A phenylalanine, flanked along its helix by aspartates, marks the site that a nanobody faces on this target, a CdiI immunity protein domain-containing protein from Candidatus Jorgensenbacteria.

Target: MESLIDFLKEMGLSPDMVDFYQDFFETIPWKNAETRQKTIGDFIMTLKQILEIKPKSELKELLEIKARGLESFVLGDLDNYKKAINDFLNFLKNHTA

Starting nanobody: QVQLQESGGGLVQPGGSLRLSCAASGDVSSITSVGWYRQSPGKQRELVATIYSGGAILHVYSVKGRFTISRENAKNAWYLQMNSLKPEDTGVYYCHARTTSGGKSWGQGTQVTVSS

This is the structural model for those sequences.
Amino acid sequence: MESLIDFLKEMGLSPDMVDFYQDFFETIPWKNAETRQKTIGDFIMTLKQILEIKPKSELKELLEIKARGLESFVLGDLDNYKKAINDFLNFLKNHTA
Amino acid sequence: QVQLQESGGGLVQPGGSLRLSCAASGDVSSITSVGWYRQSPGKQRELVATIYSGGAILHVYSVKGRFTISRENAKNAWYLQMNSLKPEDTGVYYCHARTTSGGKSWGQGTQVTVSS
Repeated sequence: MESLIDFLKEMGLSPDMVDFYQDFFETIPWKNAETRQKTIGDFIMTLKQILEIKPKSELKELLEIKARGLESFVLGDLDNYKKAINDFLNFLKNHTA
Repeated sequence: QVQLQESGGGLVQPGGSLRLSCAASGDVSSITSVGWYRQSPGKQRELVATIYSGGAILHVYSVKGRFTISRENAKNAWYLQMNSLKPEDTGVYYCHARTTSGGKSWGQGTQVTVSS
């Protein structure tokens, strides 16, 4: 579903950044639709958990700043994408304004 | 209501360079992103790189360090500088734009052939 797009819009991300996250997840060579849905759902859930310890405005700013450094890996290795997503989420948790 | 025109494709030897251009016309102020896609023989069209209006860049790993996407706001133009070209980079390269209203536009494509 488009729950990621709705969540990022509710966070107040600019339209180009919403497009960026949509593209990032759409370019991943998913094994199947269920894996895609679970990974995106876990991403959203983790962002919600981060909001329990960080202000919404800080998380929004980090999502927009860090996206500039995010890369997608095309070699068809889903594990590389999972690692990149996990590293990104850990950065968001541990980064202070 | 955005129209795109690609140019700069051609035949080049391995290790060579090409610069692709994408010129936009129409409602260009509404563009949120411009990207390059390629379709290699026998394969599906795939993303190469996208630049977002706020300055973010997404590129695929296989072109990291070899390809650079950029824009020239004064000309409503976007570029893909392709260095260290390999035979596997051969394909039709398409420019793609999105707008704030969710509109999408494709160019007609430009052929890139990397061969000795």

All structures and binding effects here come from computation, not measurement. Numbering is sequential along each chain. Each step makes substitutions in the binder and is compared with the baseline, the best design so far.

Q: Is predicted binding diminished by Ala56 to Ile with Ile57 to Pro, both in CDR2?

A: No, it is enhanced, and this becomes the baseline. Ile56 keeps alanine's contacts with target Met17 and Phe20 and also reaches Ala67 and Arg68, plausibly filling a greasy hollow. Pro57 touches only lightly, while binder His59 and Lys64 gain hydrogen bonds to target Glu71.

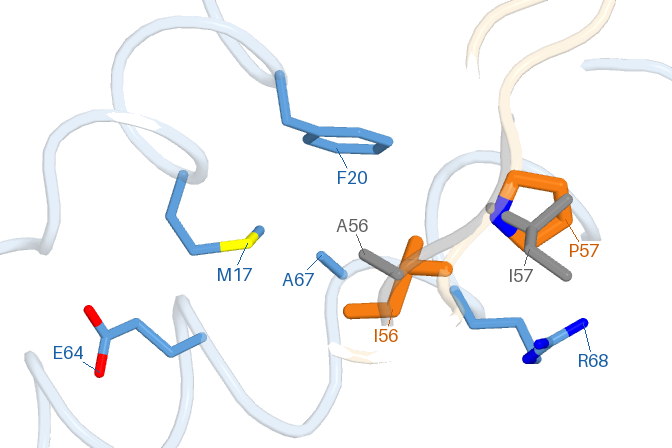
Ala56 to Ile and Ile57 to Pro near target Met17, Phe20 and Arg68, with old side chains gray, new ones orange and target residues blue. The close-ups each come from a single predicted structure, whose polar contacts are dashed; only those that persist from model to model count as bonds in the text.

Q: Is Pro57 to Gly with Leu58 to Gln predicted to bind worse than the baseline?

A: Yes, worse. Leu58 rests against target Phe20, Asp23, Phe24 and Glu71, whereas polar glutamine only grazes Phe20 and Glu71. Glycine may also loosen the loop.

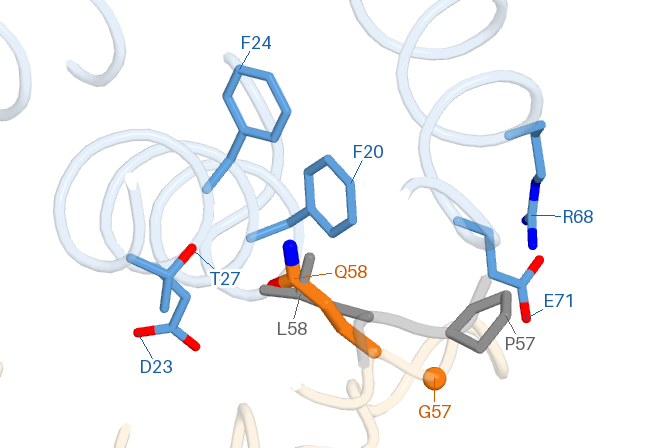
Pro57 to Gly and Leu58 to Gln near target Phe20, Phe24 and Glu71.

Q: Would Ile56 to Ser, Pro57 to Lys and Lys104 to Arg likely compromise the binder's hold?

A: Yes, likely so. Small, polar serine gives up isoleucine's close packing. Lys57's backbone bonds to target Glu71, but His59's bonds there vanish. Position 104, in CDR3, makes no lasting contact either way.

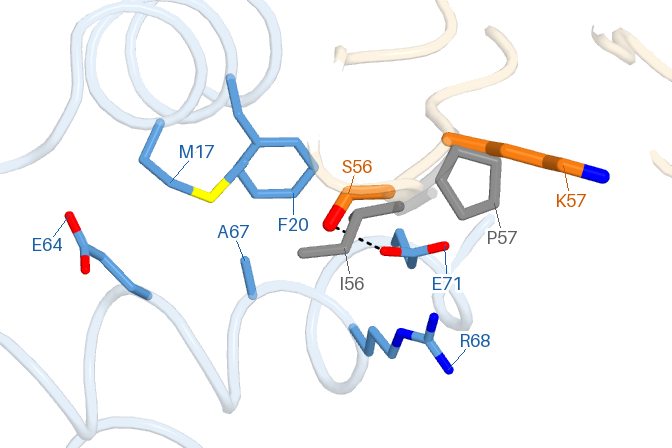
Ile56 to Ser and Pro57 to Lys near target Met17, Phe20 and Glu71.

Q: Good or bad for predicted binding: Ser53 to Arg with Ile56 to Glu?

A: Very bad, and no reliable pose emerges. Ser53 hydrogen-bonds to target Asp16 in the baseline. Arginine may be too bulky there, and glutamate's charge probably suits Met17 and Phe20 poorly.

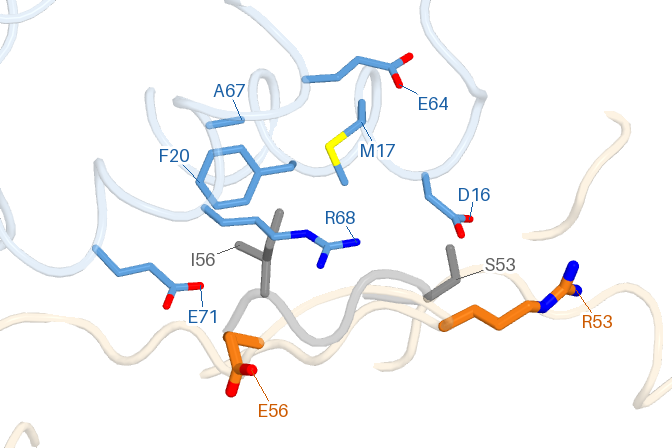
Ser53 to Arg and Ile56 to Glu near target Asp16, Met17 and Phe20.

Q: Is predicted binding enhanced by Tyr52 to Val with Ser53 to Tyr?

A: No, it is greatly diminished, with the pose uncertain. Tyr52 lies against target Asp16, Asp19 and Phe20 and hydrogen-bonds to Asp23. Valine lacks both its reach and its hydroxyl, and Tyr53 may crowd Asp16.

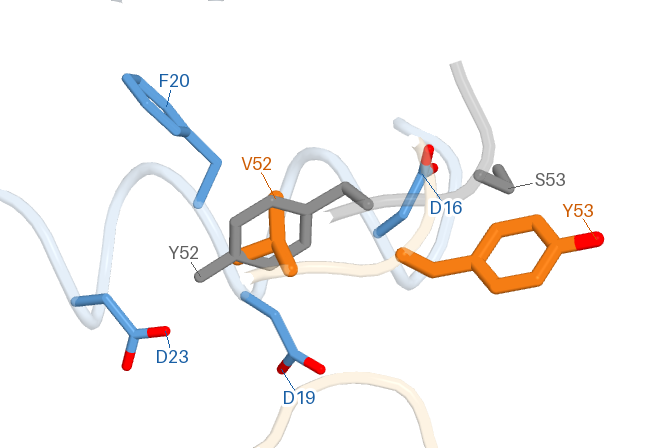
Tyr52 to Val and Ser53 to Tyr near target Asp16, Phe20 and Asp23.

Q: Is Ile56 to Ala with Pro57 to Ala a predicted improvement or regression?

A: A regression. Ala56 merely brushes target Met17 and Phe20, and His59 and Lys64 lose hydrogen bonds to target Glu71. This mirrors the first step, suggesting that bulk at 56, rigidity at 57, or both matter.

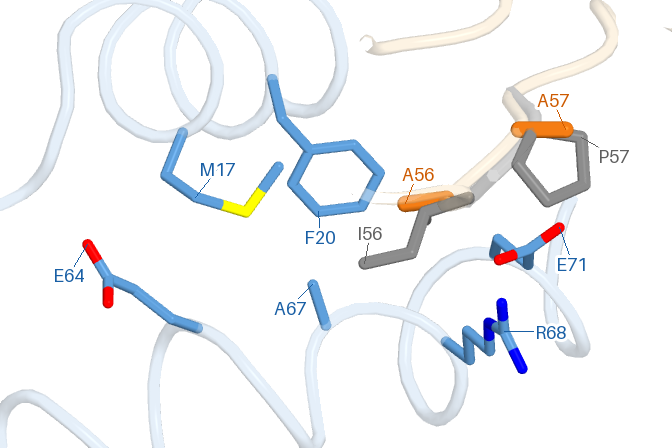
Ile56 to Ala and Pro57 to Ala near target Met17, Phe20 and Glu71.

Q: Is predicted binding diminished by Tyr52 to Lys with Arg98 to Lys?

A: Yes, sharply, and the binder cannot be placed with confidence. Arg98, in CDR3, forms salt bridges with target Asp19 and Asp23. Lysine preserves that charge but cannot mimic Tyr52's ring, making position 52 the likelier problem.

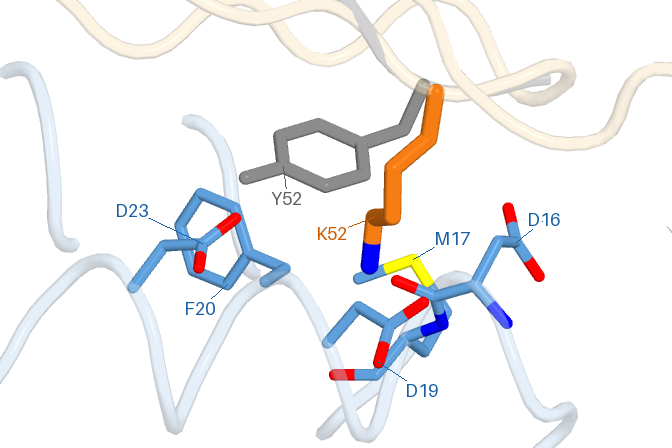
Tyr52 to Lys, laid onto the earlier design's pose, near target Asp19, Phe20 and Asp23.

Q: Is Leu58 to Asn with His59 to Arg expected to bind worse than the baseline?

A: Yes, worse. Both residues now meet target Leu75, abandoning leucine's packing on Phe20 and Phe24 and histidine's bonds to Glu71. The new contacts seem a poor trade.

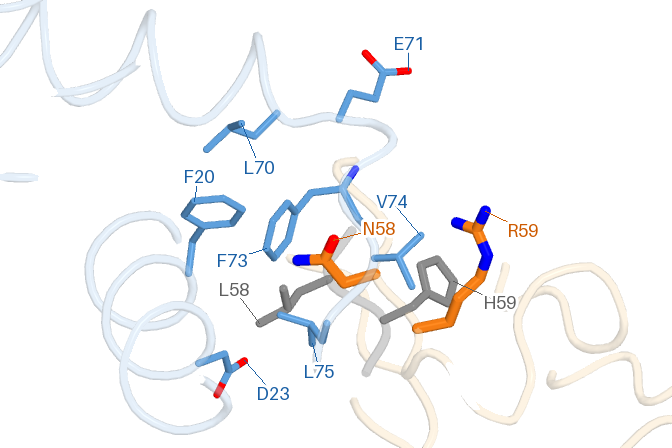
Leu58 to Asn and His59 to Arg near target Phe20, Glu71 and Leu75.

Q: Would Thr32 to Ile, in CDR1, with Gly55 to Leu likely compromise the hold?

A: Yes, likely severely, and no dependable pose remains. Thr32 only skims target Asp16 and Gly55 bonds to Arg68 through its backbone, so these contacts leave the large drop unexplained.

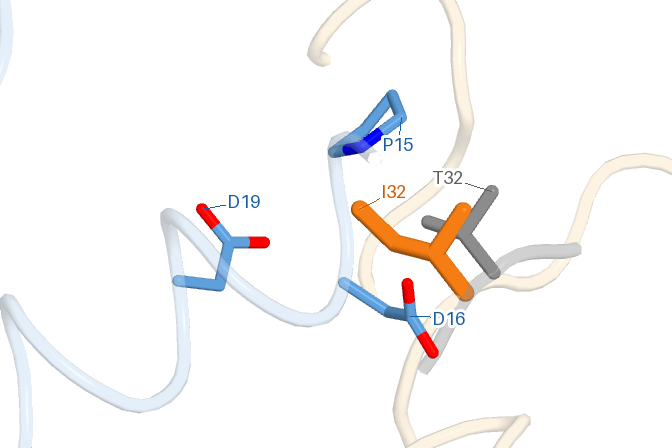
Thr32 to Ile near target Pro15, Asp16 and Asp19.

Q: Good or bad for modelled binding: Gly55 to Ser, Leu58 to Phe and Arg98 to His?

A: Very bad, leaving no trustworthy pose. Mostly uncharged histidine is unlikely to replace arginine's salt bridges, and phenylalanine may fit leucine's place poorly, but no single substitution can be blamed.

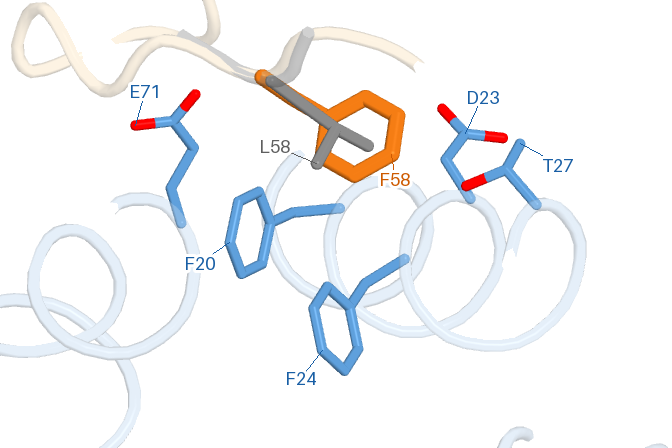
Leu58 to Phe near target Phe20, Asp23 and Phe24.

Q: Is predicted binding enhanced by Thr50 to Lys with Arg98 to Lys?

A: Yes, enhanced, and both join the baseline. Thr50 hardly reaches target Asp23, but Lys50 forms a salt bridge with it, while Lys98 keeps the bridge to Asp19. Giving each aspartate its own positive partner may help. Binder Tyr61 also gains packing on target Pro29.

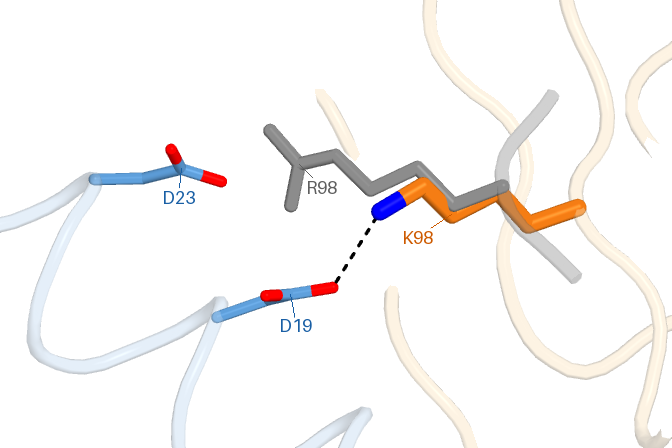
Arg98 to Lys near target Asp19 and Asp23.

Q: Is Lys98 to Asn with Lys104 to Arg a computed improvement or regression?

A: A regression. Short, neutral asparagine loses the salt bridge to target Asp19, the probable cause, since position 104 still has no stable contact.

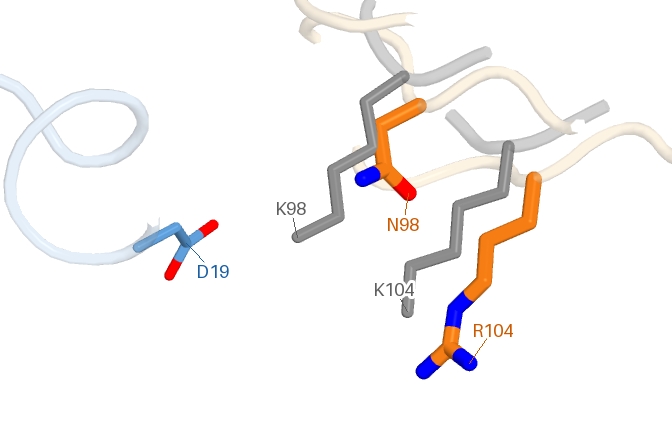
Lys98 to Asn and Lys104 to Arg, with target Asp19.

Q: Is predicted binding diminished by Ser33 to Ala, Gly55 to Asp and Leu58 to Phe?

A: Yes, greatly. Asp55 loses the backbone bond to target Arg68, yet Phe58 keeps leucine's contacts and adds Thr27, and position 33 still grazes Asp16. The contacts hardly account for so large a loss.

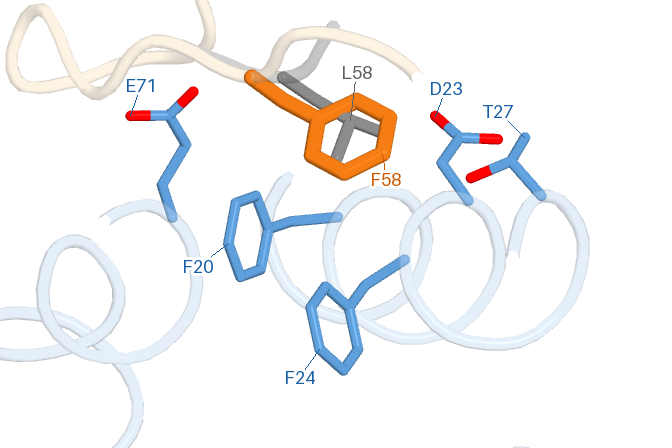
Leu58 to Phe near target Phe20, Phe24 and Thr27.

Q: Is Gly55 to Ile with Lys104 to Arg predicted to bind worse than the baseline?

A: No, they are comparable, and the baseline stays. Ile55 retains the backbone bond to target Arg68, so glycine is not essential here. Arg104 again finds no steady partner.

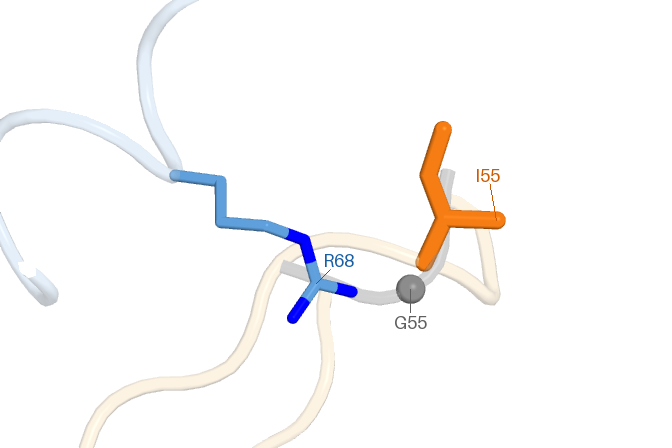
Gly55 to Ile beside target Arg68.

Q: Would Ser29 to Phe, Gly54 to Asn and Gly55 to Ile likely compromise the hold?

A: Unlikely; it would probably tighten, and all three enter the baseline. Phe29 and Asn54 make no lasting contact and Ile55 keeps the bond to target Arg68, so the benefit may be indirect. Binder Thr32, Ser33 and Lys98 now engage target Asp16, while Ser53 releases it and Lys50 loses its bridge to Asp23.

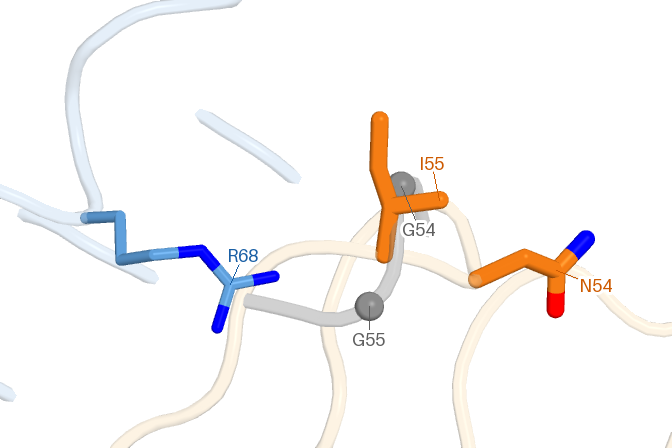
Gly54 to Asn and Gly55 to Ile near target Arg68.

Q: Good or bad for expected binding: Ile55 to Leu, Ile56 to Leu and Pro57 to Ile?

A: Very bad. Leu55 loses the bond to target Arg68, and Leu56 shifts from Met17 toward Arg68 and Glu71. Thr32 and Ser33 release target Asp16, though Lys50's bridge returns. Shape, beyond greasiness alone, appears to matter.

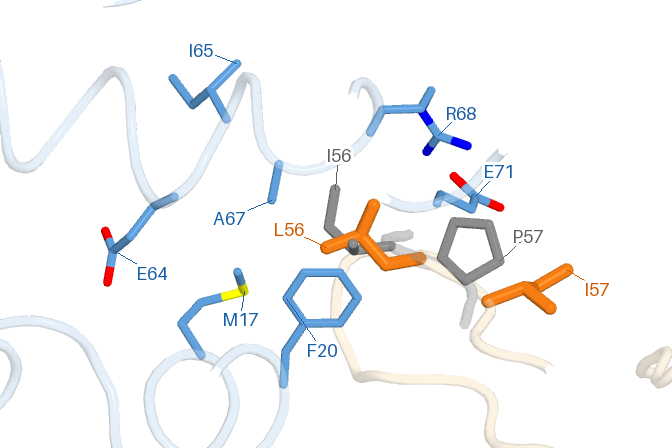
Ile56 to Leu and Pro57 to Ile near target Met17, Arg68 and Glu71.

Q: Is predicted binding enhanced by Ser33 to Ala with Tyr52 to Trp?

A: No, it falls steeply, and the pose is unresolved. Both substitutions remove hydroxyls that bond to the target, Ser33's to Asp16 and Tyr52's to Asp23. Tryptophan may also be too large.

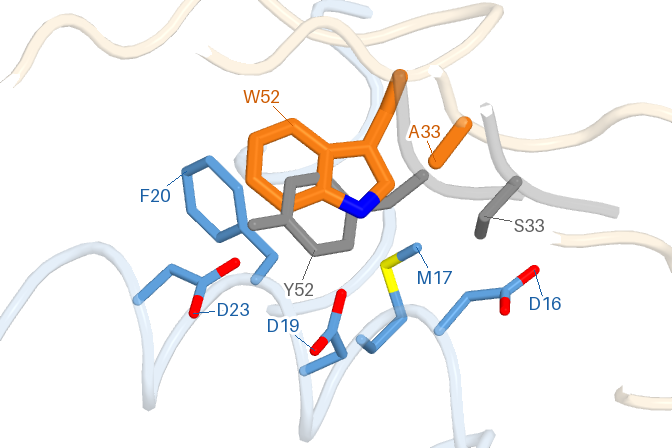
Ser33 to Ala and Tyr52 to Trp near target Asp16, Phe20 and Asp23.

The best design carries Phe29, Lys50, Asn54, Ile55, Ile56, Pro57 and Lys98. It is predicted to bind far better than the start, with a confidently modelled interface.

Final nanobody: QVQLQESGGGLVQPGGSLRLSCAASGDVFSITSVGWYRQSPGKQRELVAKIYSNIIPLHVYSVKGRFTISRENAKNAWYLQMNSLKPEDTGVYYCHAKTTSGGKSWGQGTQVTVSS

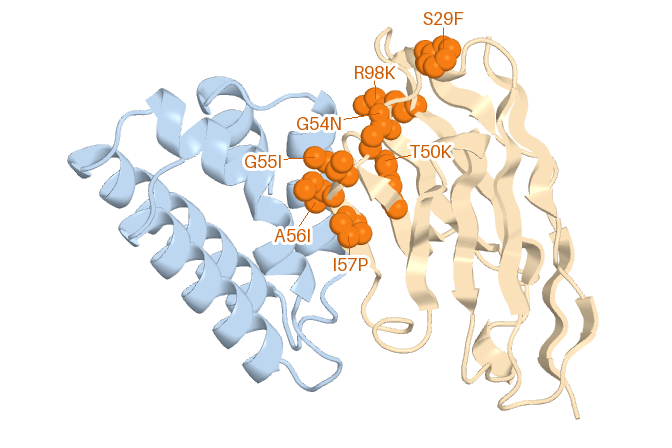
The final complex, target pale blue and binder pale orange, with side chains that differ from the start as orange spheres.

The predictions favor a hydrophobic core on target Met17, Phe20 and Phe24, supplied by binder Ile56 and Leu58, with Pro57 between them and Tyr52 adding a ring on Phe20 and a hydrogen bond to Asp23. Around it, they favor positive charge at binder position 98 for target Asp19, and small hydroxyl side chains at 32 and 33 for target Asp16. Binder His59 and Lys64 hold target Glu71, the backbone at 55 holds Arg68, and framework Tyr61 covers target Pro29, Gly76 and Tyr81.

They disfavor replacing Tyr52, small or polar residues at 56, polar or aromatic ones at 58, bulk at 53 and loss of charge at 98. Because these substitutions always come in combinations, each preference is an inference.